# A minibinder against a plasmid mobilization protein

The binder covers a long, mostly helical surface of a plasmid mobilization protein from Erysipelotrichales. Hydrophobic side chains line much of this surface, with charged and polar groups among them and a short loop at one end.

Target sequence (possibly a single domain): MRKRTKEVLFRMTDEEYIFFSEKVIESGLSKQKYLLAAALDKEITNGKELGALTELNKNMAKQLSAINQVITDLDGFLTFNEIYGELPDNEEIHSLIEQFKECRFEGVMLWELLRSYLVDQNQKLD

Starting binder, an 83-residue design with three helices: MTEEQKEEVKELYEEYDSLFENAETFEEMAAEFYRAIGIVFRQILIALKAEGDEEYYEKSKEDYEEIDEIYQEAKEIAEKARQ

A model of the two together, with the target as the first chain:
């Protein structure tokens, strides 16, 4: 640990490397950043950051579900146009826009949290 | 809707179906999420233009541009995180 080279050689079994690789992917960090944080036992509060990351993932998944509903409704609208050669009236199009404005608003609000998290992680390990 | 507009909608839907296939990091998944929002906006803009609803078209175009800016920033962050 106190003897450092610019390259750090870790030896692992095949099973350990598979598990390690899965942990790195779950963390959202590079292998280099993951190893340094774990070895220094500092700014990675894995349980706390995993909790925050889990909450961000849940918020994105919830909004993706709402977006999928909107694109499904829009596909129905376009299918109607193909069958009847007409667009639905303005109120139907406006209704789709109003539904989607909530998804857009939530996405914009979520960006402030996501951006802060993403930038903060990059700064901590640089 | 013109045949060109129908084809553009189909291409956008195919892009939407392919989202997340190549996202390997959380940053990439976040960027793809905003791309999904942007795709739906582009389809809405096509529908509004086809109906001739210029007022809602311009409002929705402004909203799309805001989301696209967020997407571009998220994409840049994702590219930096890969380094």
């Amino acid at each position: 640990m106190r003897k450092r080279t610019k390259e750090v050689l870790f030896r692992m079994t095949d099973e350990e490397y598979i598990f390690f690789s899965e942990k790195v992917i779950e963390s959202g960090l590079s292998k280099q950043k993951y190893l340094l944080a774990a070895a220094l036992d500092k700014e990675i509060t894995n349980g706390k950051e995993l909790g925050a990351l889990t909450e961000l993932n849940k918020n994105m998944a919830k909004q993706l579900s709402a977006i999928n509903q909107v694109i499904t409704d829009l596909d129905g609208f376009l299918t109607f146009n193909e069958i009847y050669g007409e667009l639905p009236d303005n109120e139907e199009i406006h209704s789709l826009i109003e539904q989607f404005k909530e998804c857009r608003f939530e996405g914009v609000m979520l960006w402030e949290l996501l951006r802060s998290y993403l930038v903060d992680q990059n700064q901590k390990l640089d | 809707m013109t045949e060109e507009q129908k084809e553009e909608v189909k291409e956008l839907y195919e892009e939407y179906d392919s989202l997340f296939e190549n996202a390997e990091t959380f940053e990439e998944m976040a960027a793809e999420f905003y791309r999904a929002i942007g795709i739906v906006f582009r389809q809405i803009l096509i529908a509004l233009k086809a109906e001739g609803d210029e007022e809602y078209y311009e409002k929705s175009k402004e909203d799309y541009e805001e989301i696209d800016e967020i997407y571009q920033e998220a994409k840049e962050i994702a590219e930096k995180a890969r380094q």

Every structure and binding outcome here is computed, not measured. Each variant is compared with the reference, the best design so far, and swaps always refer to the binder.

## Helix 3 and the ends of the interface

Would D53Q+D63W help or hurt the interaction with the target?

Prediction: Hurt, by a wide margin. In the reference, the binder's loop residue D53 hydrogen-bonds to target H94, and D63 in helix 3 forms a salt bridge with target R104. The variant cannot be placed on the target with confidence, so its contacts are unknown. Replacing an arginine's acidic partner with bulky tryptophan is plausibly costly, but either swap could be responsible.

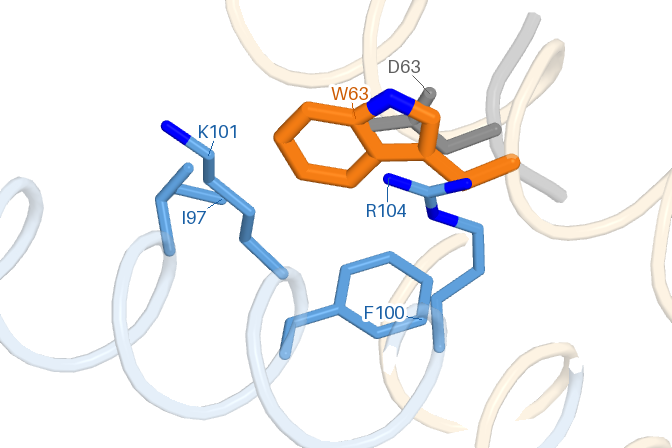
D63W near target I97, F100, K101 and R104, with the old side chain gray, the new one orange and target residues blue. The close-ups each come from a single predicted structure, whose polar contacts are dashed; the text counts only contacts that most of the models share.

Should E66G+E73K be considered a gain-of-binding variant?

Prediction: No, it loses a great deal of binding. Both glutamates lie in helix 3, where E66 pairs with target R104, and E73 pairs with target R115 while resting on W111. Again no reliable pose emerges. Glycine removes a charge and tends to destabilize helices, while lysine would put a positive charge beside an arginine; both may contribute.

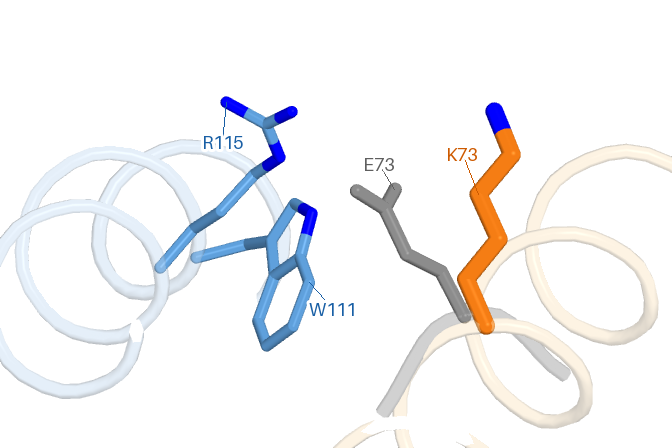
E73K near target W111 and R115, with the variant laid onto the earlier design's pose.

Does F26I+I70F favour binding or disfavour it?

Prediction: Disfavours it. F26, at the start of helix 2, fills a hydrophobic patch formed by target L53, M60, L114, Y117 and L118. Isoleucine no longer reaches M60 or L114. In helix 3, F70 touches target V108 and W111 just as I70 does, but binder I77 loses W111. Poorer filling at position 26 is a likely cause, though the swaps are not separated.

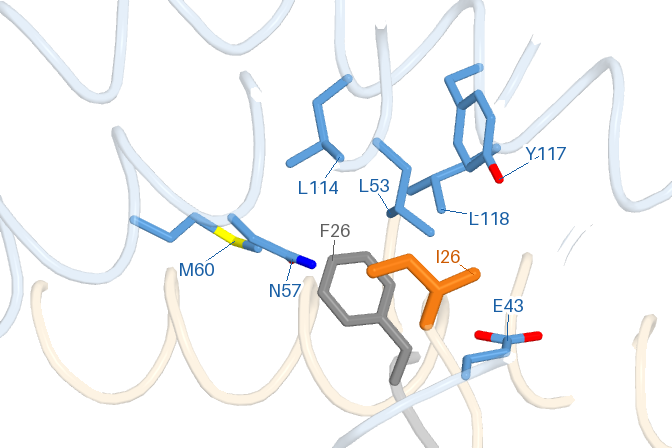
F26I among target L53, M60, L114, Y117 and L118.

Does Y56F+I77V compromise binding?

Prediction: Yes, binding is compromised. These swaps trim opposite ends of helix 3. Y56 lies against target H94 and I97, whereas phenylalanine keeps only H94. I77 touches target W111 and L118, whereas valine keeps only L118. Small losses of packing at both ends may add up.

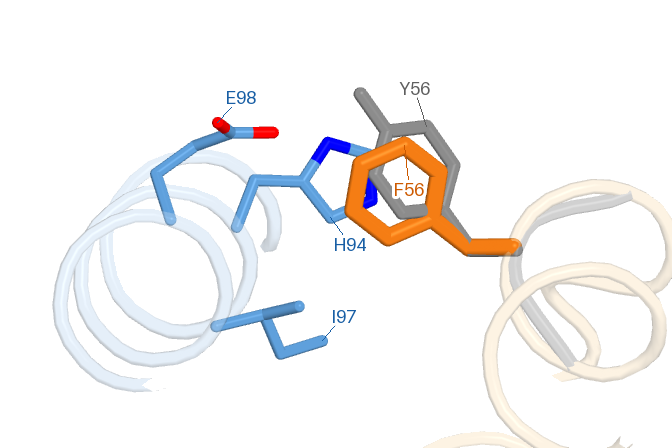
Y56F near target H94, I97 and E98, with the old binder laid onto the new pose.

## Helix 2 and the target's loop

After I37M+E51K, does the binder attach to the target better than before?

Prediction: Yes, it attaches better. In the middle of helix 2, methionine keeps the isoleucine's contacts with target I67 and F100 and extends to C103 and R104. At the helix's end, K51 still touches target L87 and I93, gives up N90, and hydrogen-bonds to the backbone of P88. Methionine's flexible reach and lysine's new bond could each help. Both swaps enter the reference.

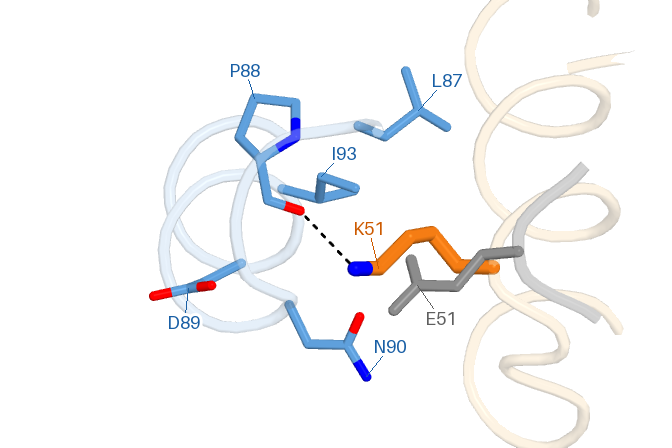
E51K beside target L87, P88, D89, N90 and I93.

What's the binding verdict on Q43I+K51I?

Prediction: Indifferent, with no real change. In helix 2, Q43 touches target I71, and isoleucine adds L74. I51 contacts target L87 and N90 but loses I93 and the hydrogen bond to P88. Gains and losses may cancel, and the reference stays as it is.

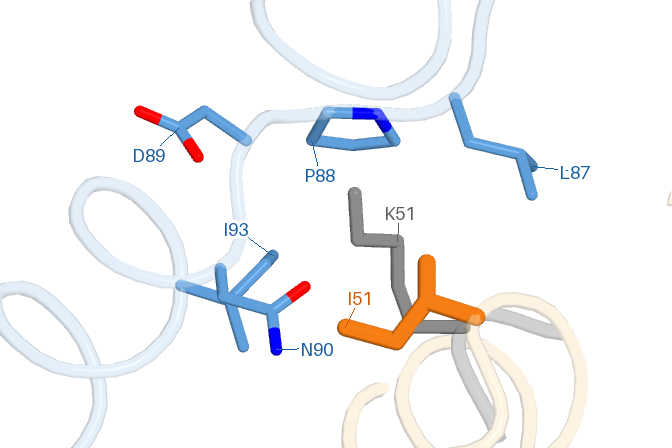
K51I beside target L87, P88, D89, N90 and I93.

Would F26A+Q43N help or hurt the interaction?

Prediction: Hurt. The F26 ring covers target M60, L114 and L118, but alanine only grazes L118. Asparagine, shorter than Q43, makes just glancing contact with target I71 and L74. Binder A30 picks up target L114, apparently too little to make up for the missing packing.

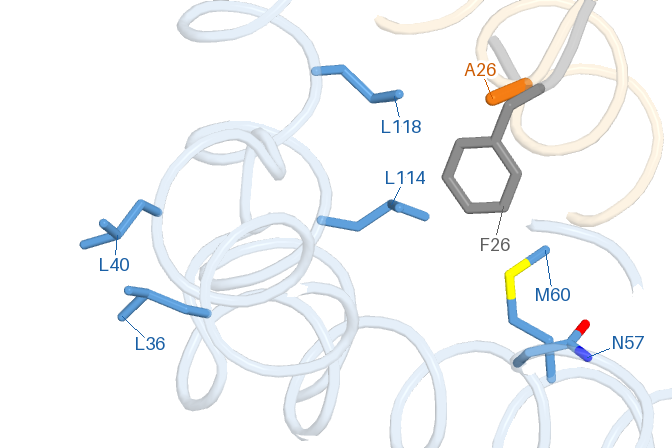
F26A near target N57, M60, L114 and L118.

Should F33L+K51L be considered a gain-of-binding variant?

Prediction: No, binding is about neutral. At position 33 in helix 2, leucine keeps the ring's contacts with target M60, Q63 and L64, losing I67. L51 stays against target L87 and I93 but cannot form the lysine's hydrogen bond. Nearby, binder A30 gains target M60 and binder M37 gains target Q63, which may compensate. Neither swap is kept.

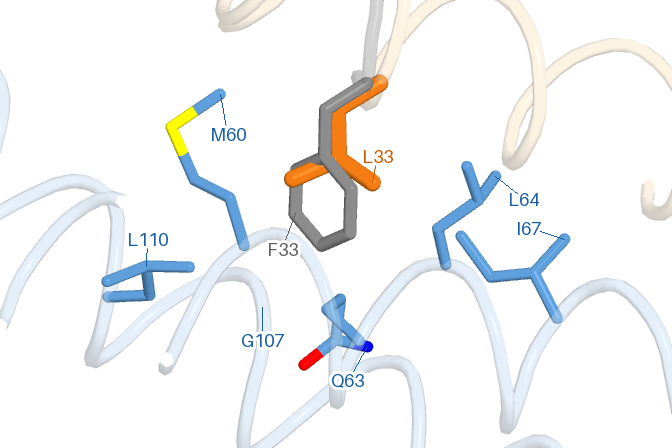
F33L among target M60, Q63, L64 and I67.

Does Y16H+K51L favour binding or disfavour it?

Prediction: Disfavours it. Y16 in helix 1 packs against target I67 and I71 and hydrogen-bonds to N68. Histidine preserves that bond and the I71 contact but loses I67. L51 trades the bond to target P88 for contacts with F77 and N90. Because K51L also appears in a neutral variant, suspicion falls on the smaller, more polar histidine.

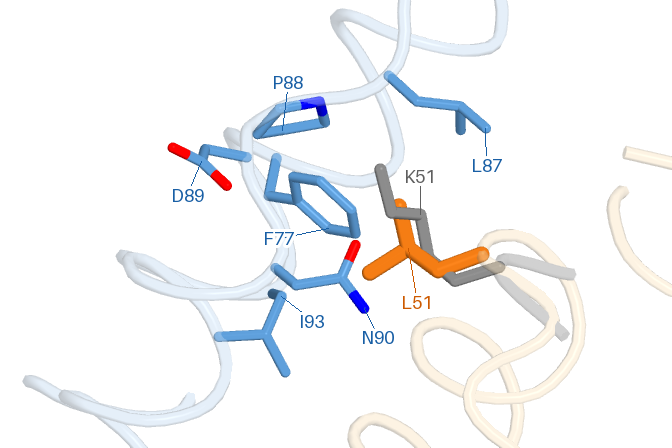
K51L near target F77, L87, P88, N90 and I93.

Does Y34F+K51I compromise binding?

Prediction: Yes, binding is weakened. Y34 in helix 2 rests on target G107 and W111 and hydrogen-bonds to the backbone there. Phenylalanine keeps the packing but lacks the hydroxyl. I51 touches target L87, N90 and I93 without bonding to P88. Giving up backbone hydrogen bonds at both sites may be the cost, though neither swap is tested alone.

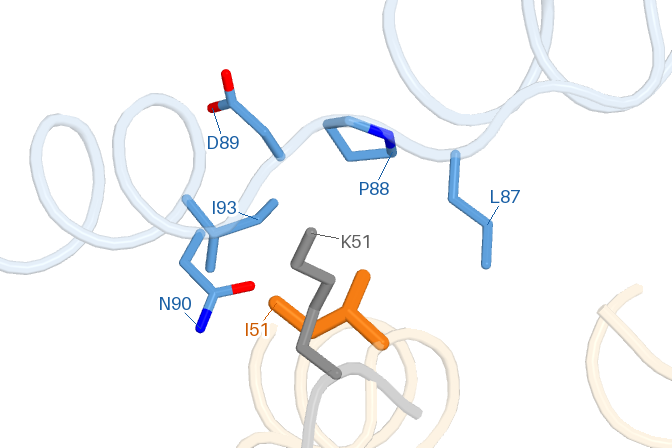
K51I against target L87, N90 and I93, near P88.

## The middle of the interface and its flanks

After F26V+Y56T, does the binder attach better than before?

Prediction: No, it attaches far less well. Unlike F26, which covers target M60, L114 and L118, valine makes no lasting contact. T56 hydrogen-bonds to target H94 but loses the tyrosine's packing on H94 and I97. Removing a large ring from each end of the interface probably leaves too little surface buried.

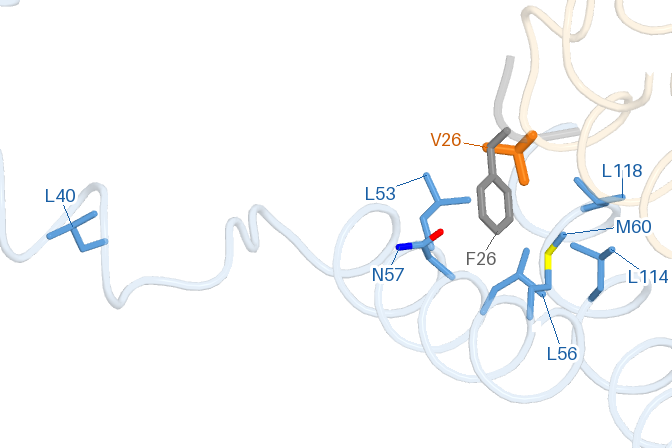
F26V near target M60, L114 and L118.

What's the binding verdict on V40L+Y56L?

Prediction: Unfavorable, with much weaker binding. V40, midway along helix 2, sits against target V70, I71 and F100. Leucine exchanges V70 for I67, while binder Q43 loses target I71 and binder I44 loses target L74, hinting at crowding. L56 keeps target I97 but loses H94. Either change could account for the drop.

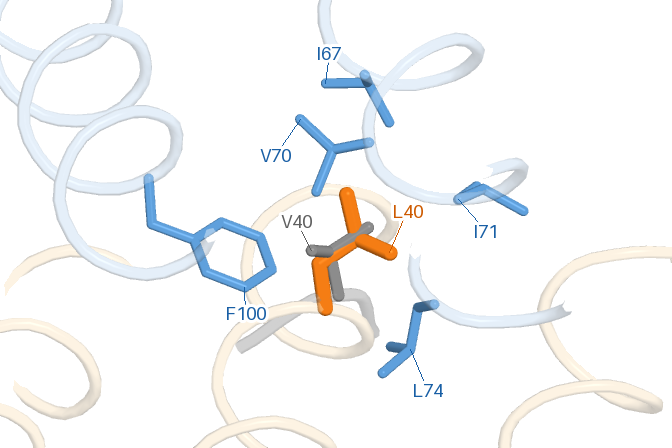
V40L among target I67, V70, I71, L74 and F100.

Would V40I+Y56L help or hurt the interaction?

Prediction: Hurt, and heavily. I40 also exchanges target V70 for I67, and binder I44 again loses target L74. This time L56 touches both target H94 and I97, as tyrosine does, so the contacts alone don't explain so large a loss. Extra bulk at 40 and the missing ring at 56 both remain suspects.

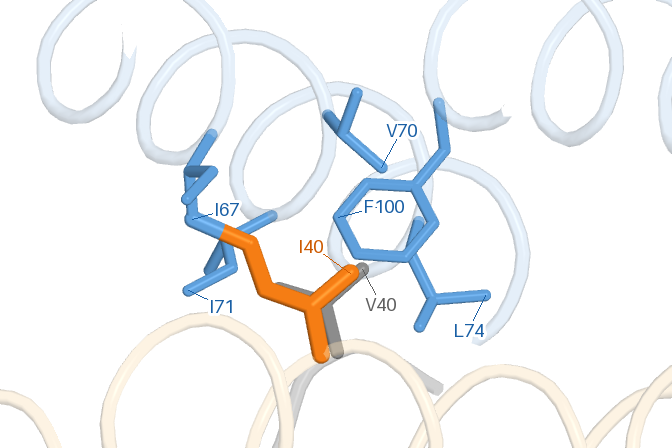
V40I among target I67, V70, I71, L74 and F100.

Should Q43K+A47I be considered a gain-of-binding variant?

Prediction: Yes, it gains binding. K43 keeps the glutamine's contact with target I71, adds L78 and forms a salt bridge with D75. A turn further along helix 2, A47 only brushes target L87, whereas isoleucine nestles against F77, L78, P88 and I93. A matched charge and a better-filled hydrophobic hollow are both plausible benefits. The pair joins the reference.

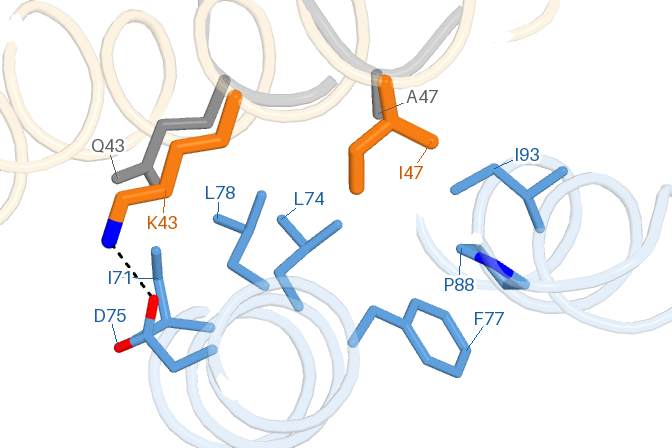
Q43K and A47I near target I71, D75, F77, L78, P88 and I93.

Does Y34F+F41L favour binding or disfavour it?

Prediction: Neither, it seems. F34 stays on target G107 and W111 but loses L114 and the backbone hydrogen bonding. At position 41 in helix 2, leucine retains target F100 but not the ring's contact with R104. The contacts don't show why these losses are tolerated, but the Y34 hydroxyl appears dispensable in this setting. The reference is unchanged.

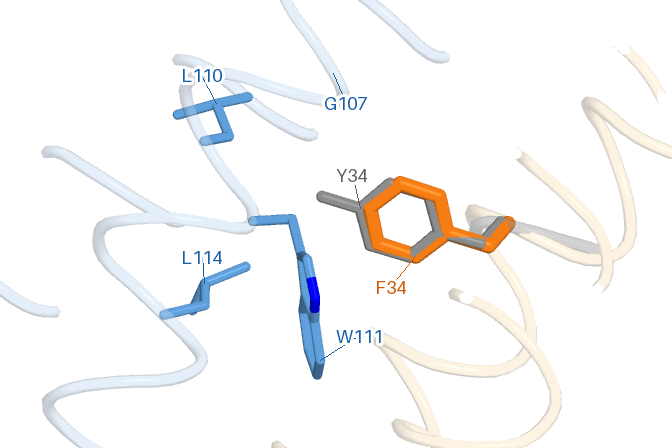
Y34F near target G107, L110, W111 and L114.

Does V40A+E69K compromise binding?

Prediction: It doesn't; it strengthens it. Alanine still touches target I71 and F100, as valine does, and binder I44 regains target F100. Position 69 in helix 3 has no persistent target contact with either side chain. A smaller residue at 40 may let the helices settle together, though an indirect effect of the charge reversal cannot be excluded. Both swaps are kept.

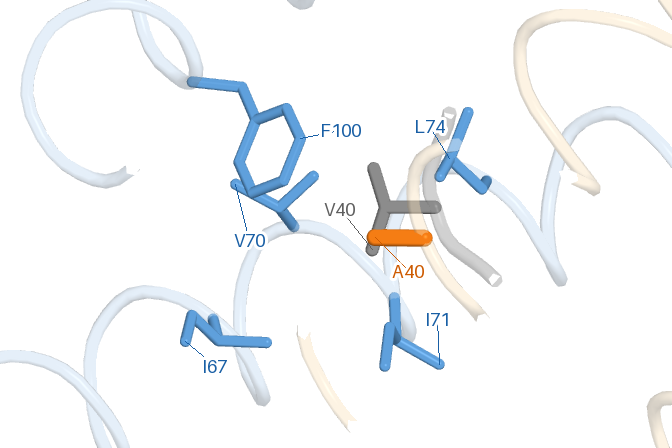
V40A among target I67, V70, I71, L74 and F100.

## The whole interface

The best design carries I37M+V40A+Q43K+A47I+E51K+E69K. It is predicted to bind far better than the starting binder, and its interface is modelled with confidence.

Final sequence: MTEEQKEEVKELYEEYDSLFENAETFEEMAAEFYRAMGIAFRKILIILKAKGDEEYYEKSKEDYEEIDKIYQEAKEIAEKARQ

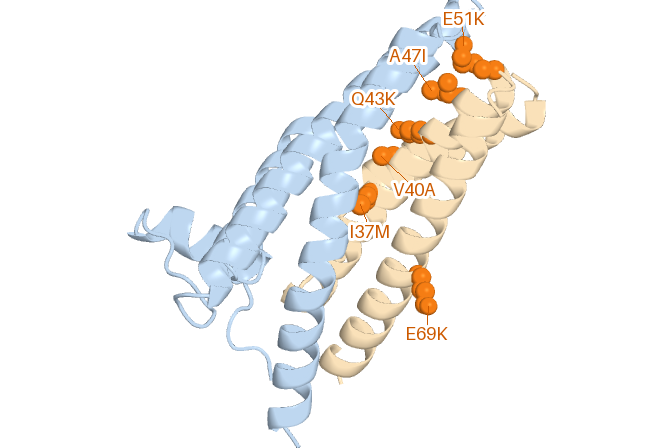
The final complex, with the target pale blue, the binder pale orange and side chains that differ from the start as orange spheres.

## What this target wants from a binder

Swaps come in pairs throughout, so preferences at single positions are inferences. The predictions favor a hydrophobic face on helix 2, sized to fit the target: flexible M37 reaching target F100 and R104, small A40 against target I71 and F100, and larger I47 beside target F77, L78 and I93. Binder I44 and L48 complete this face.

They also favor keeping the rings of F26, on target M60, L114 and L118, of Y56, on target H94 and I97, and probably of Y16, by target N68 and I71. Around these, the favored polar groups complement the target: K43 faces target D75, while D63, E66 and E73 face target R104 and R115. Binder positions 33, 34, 41 and 51 look more forgiving, each accepting another side chain in at least one neutral variant.

The changes to avoid are those found in variants predicted to bind less well: shrinking F26, replacing Y56, enlarging position 40, and removing the acidic side chains that meet the target's arginines.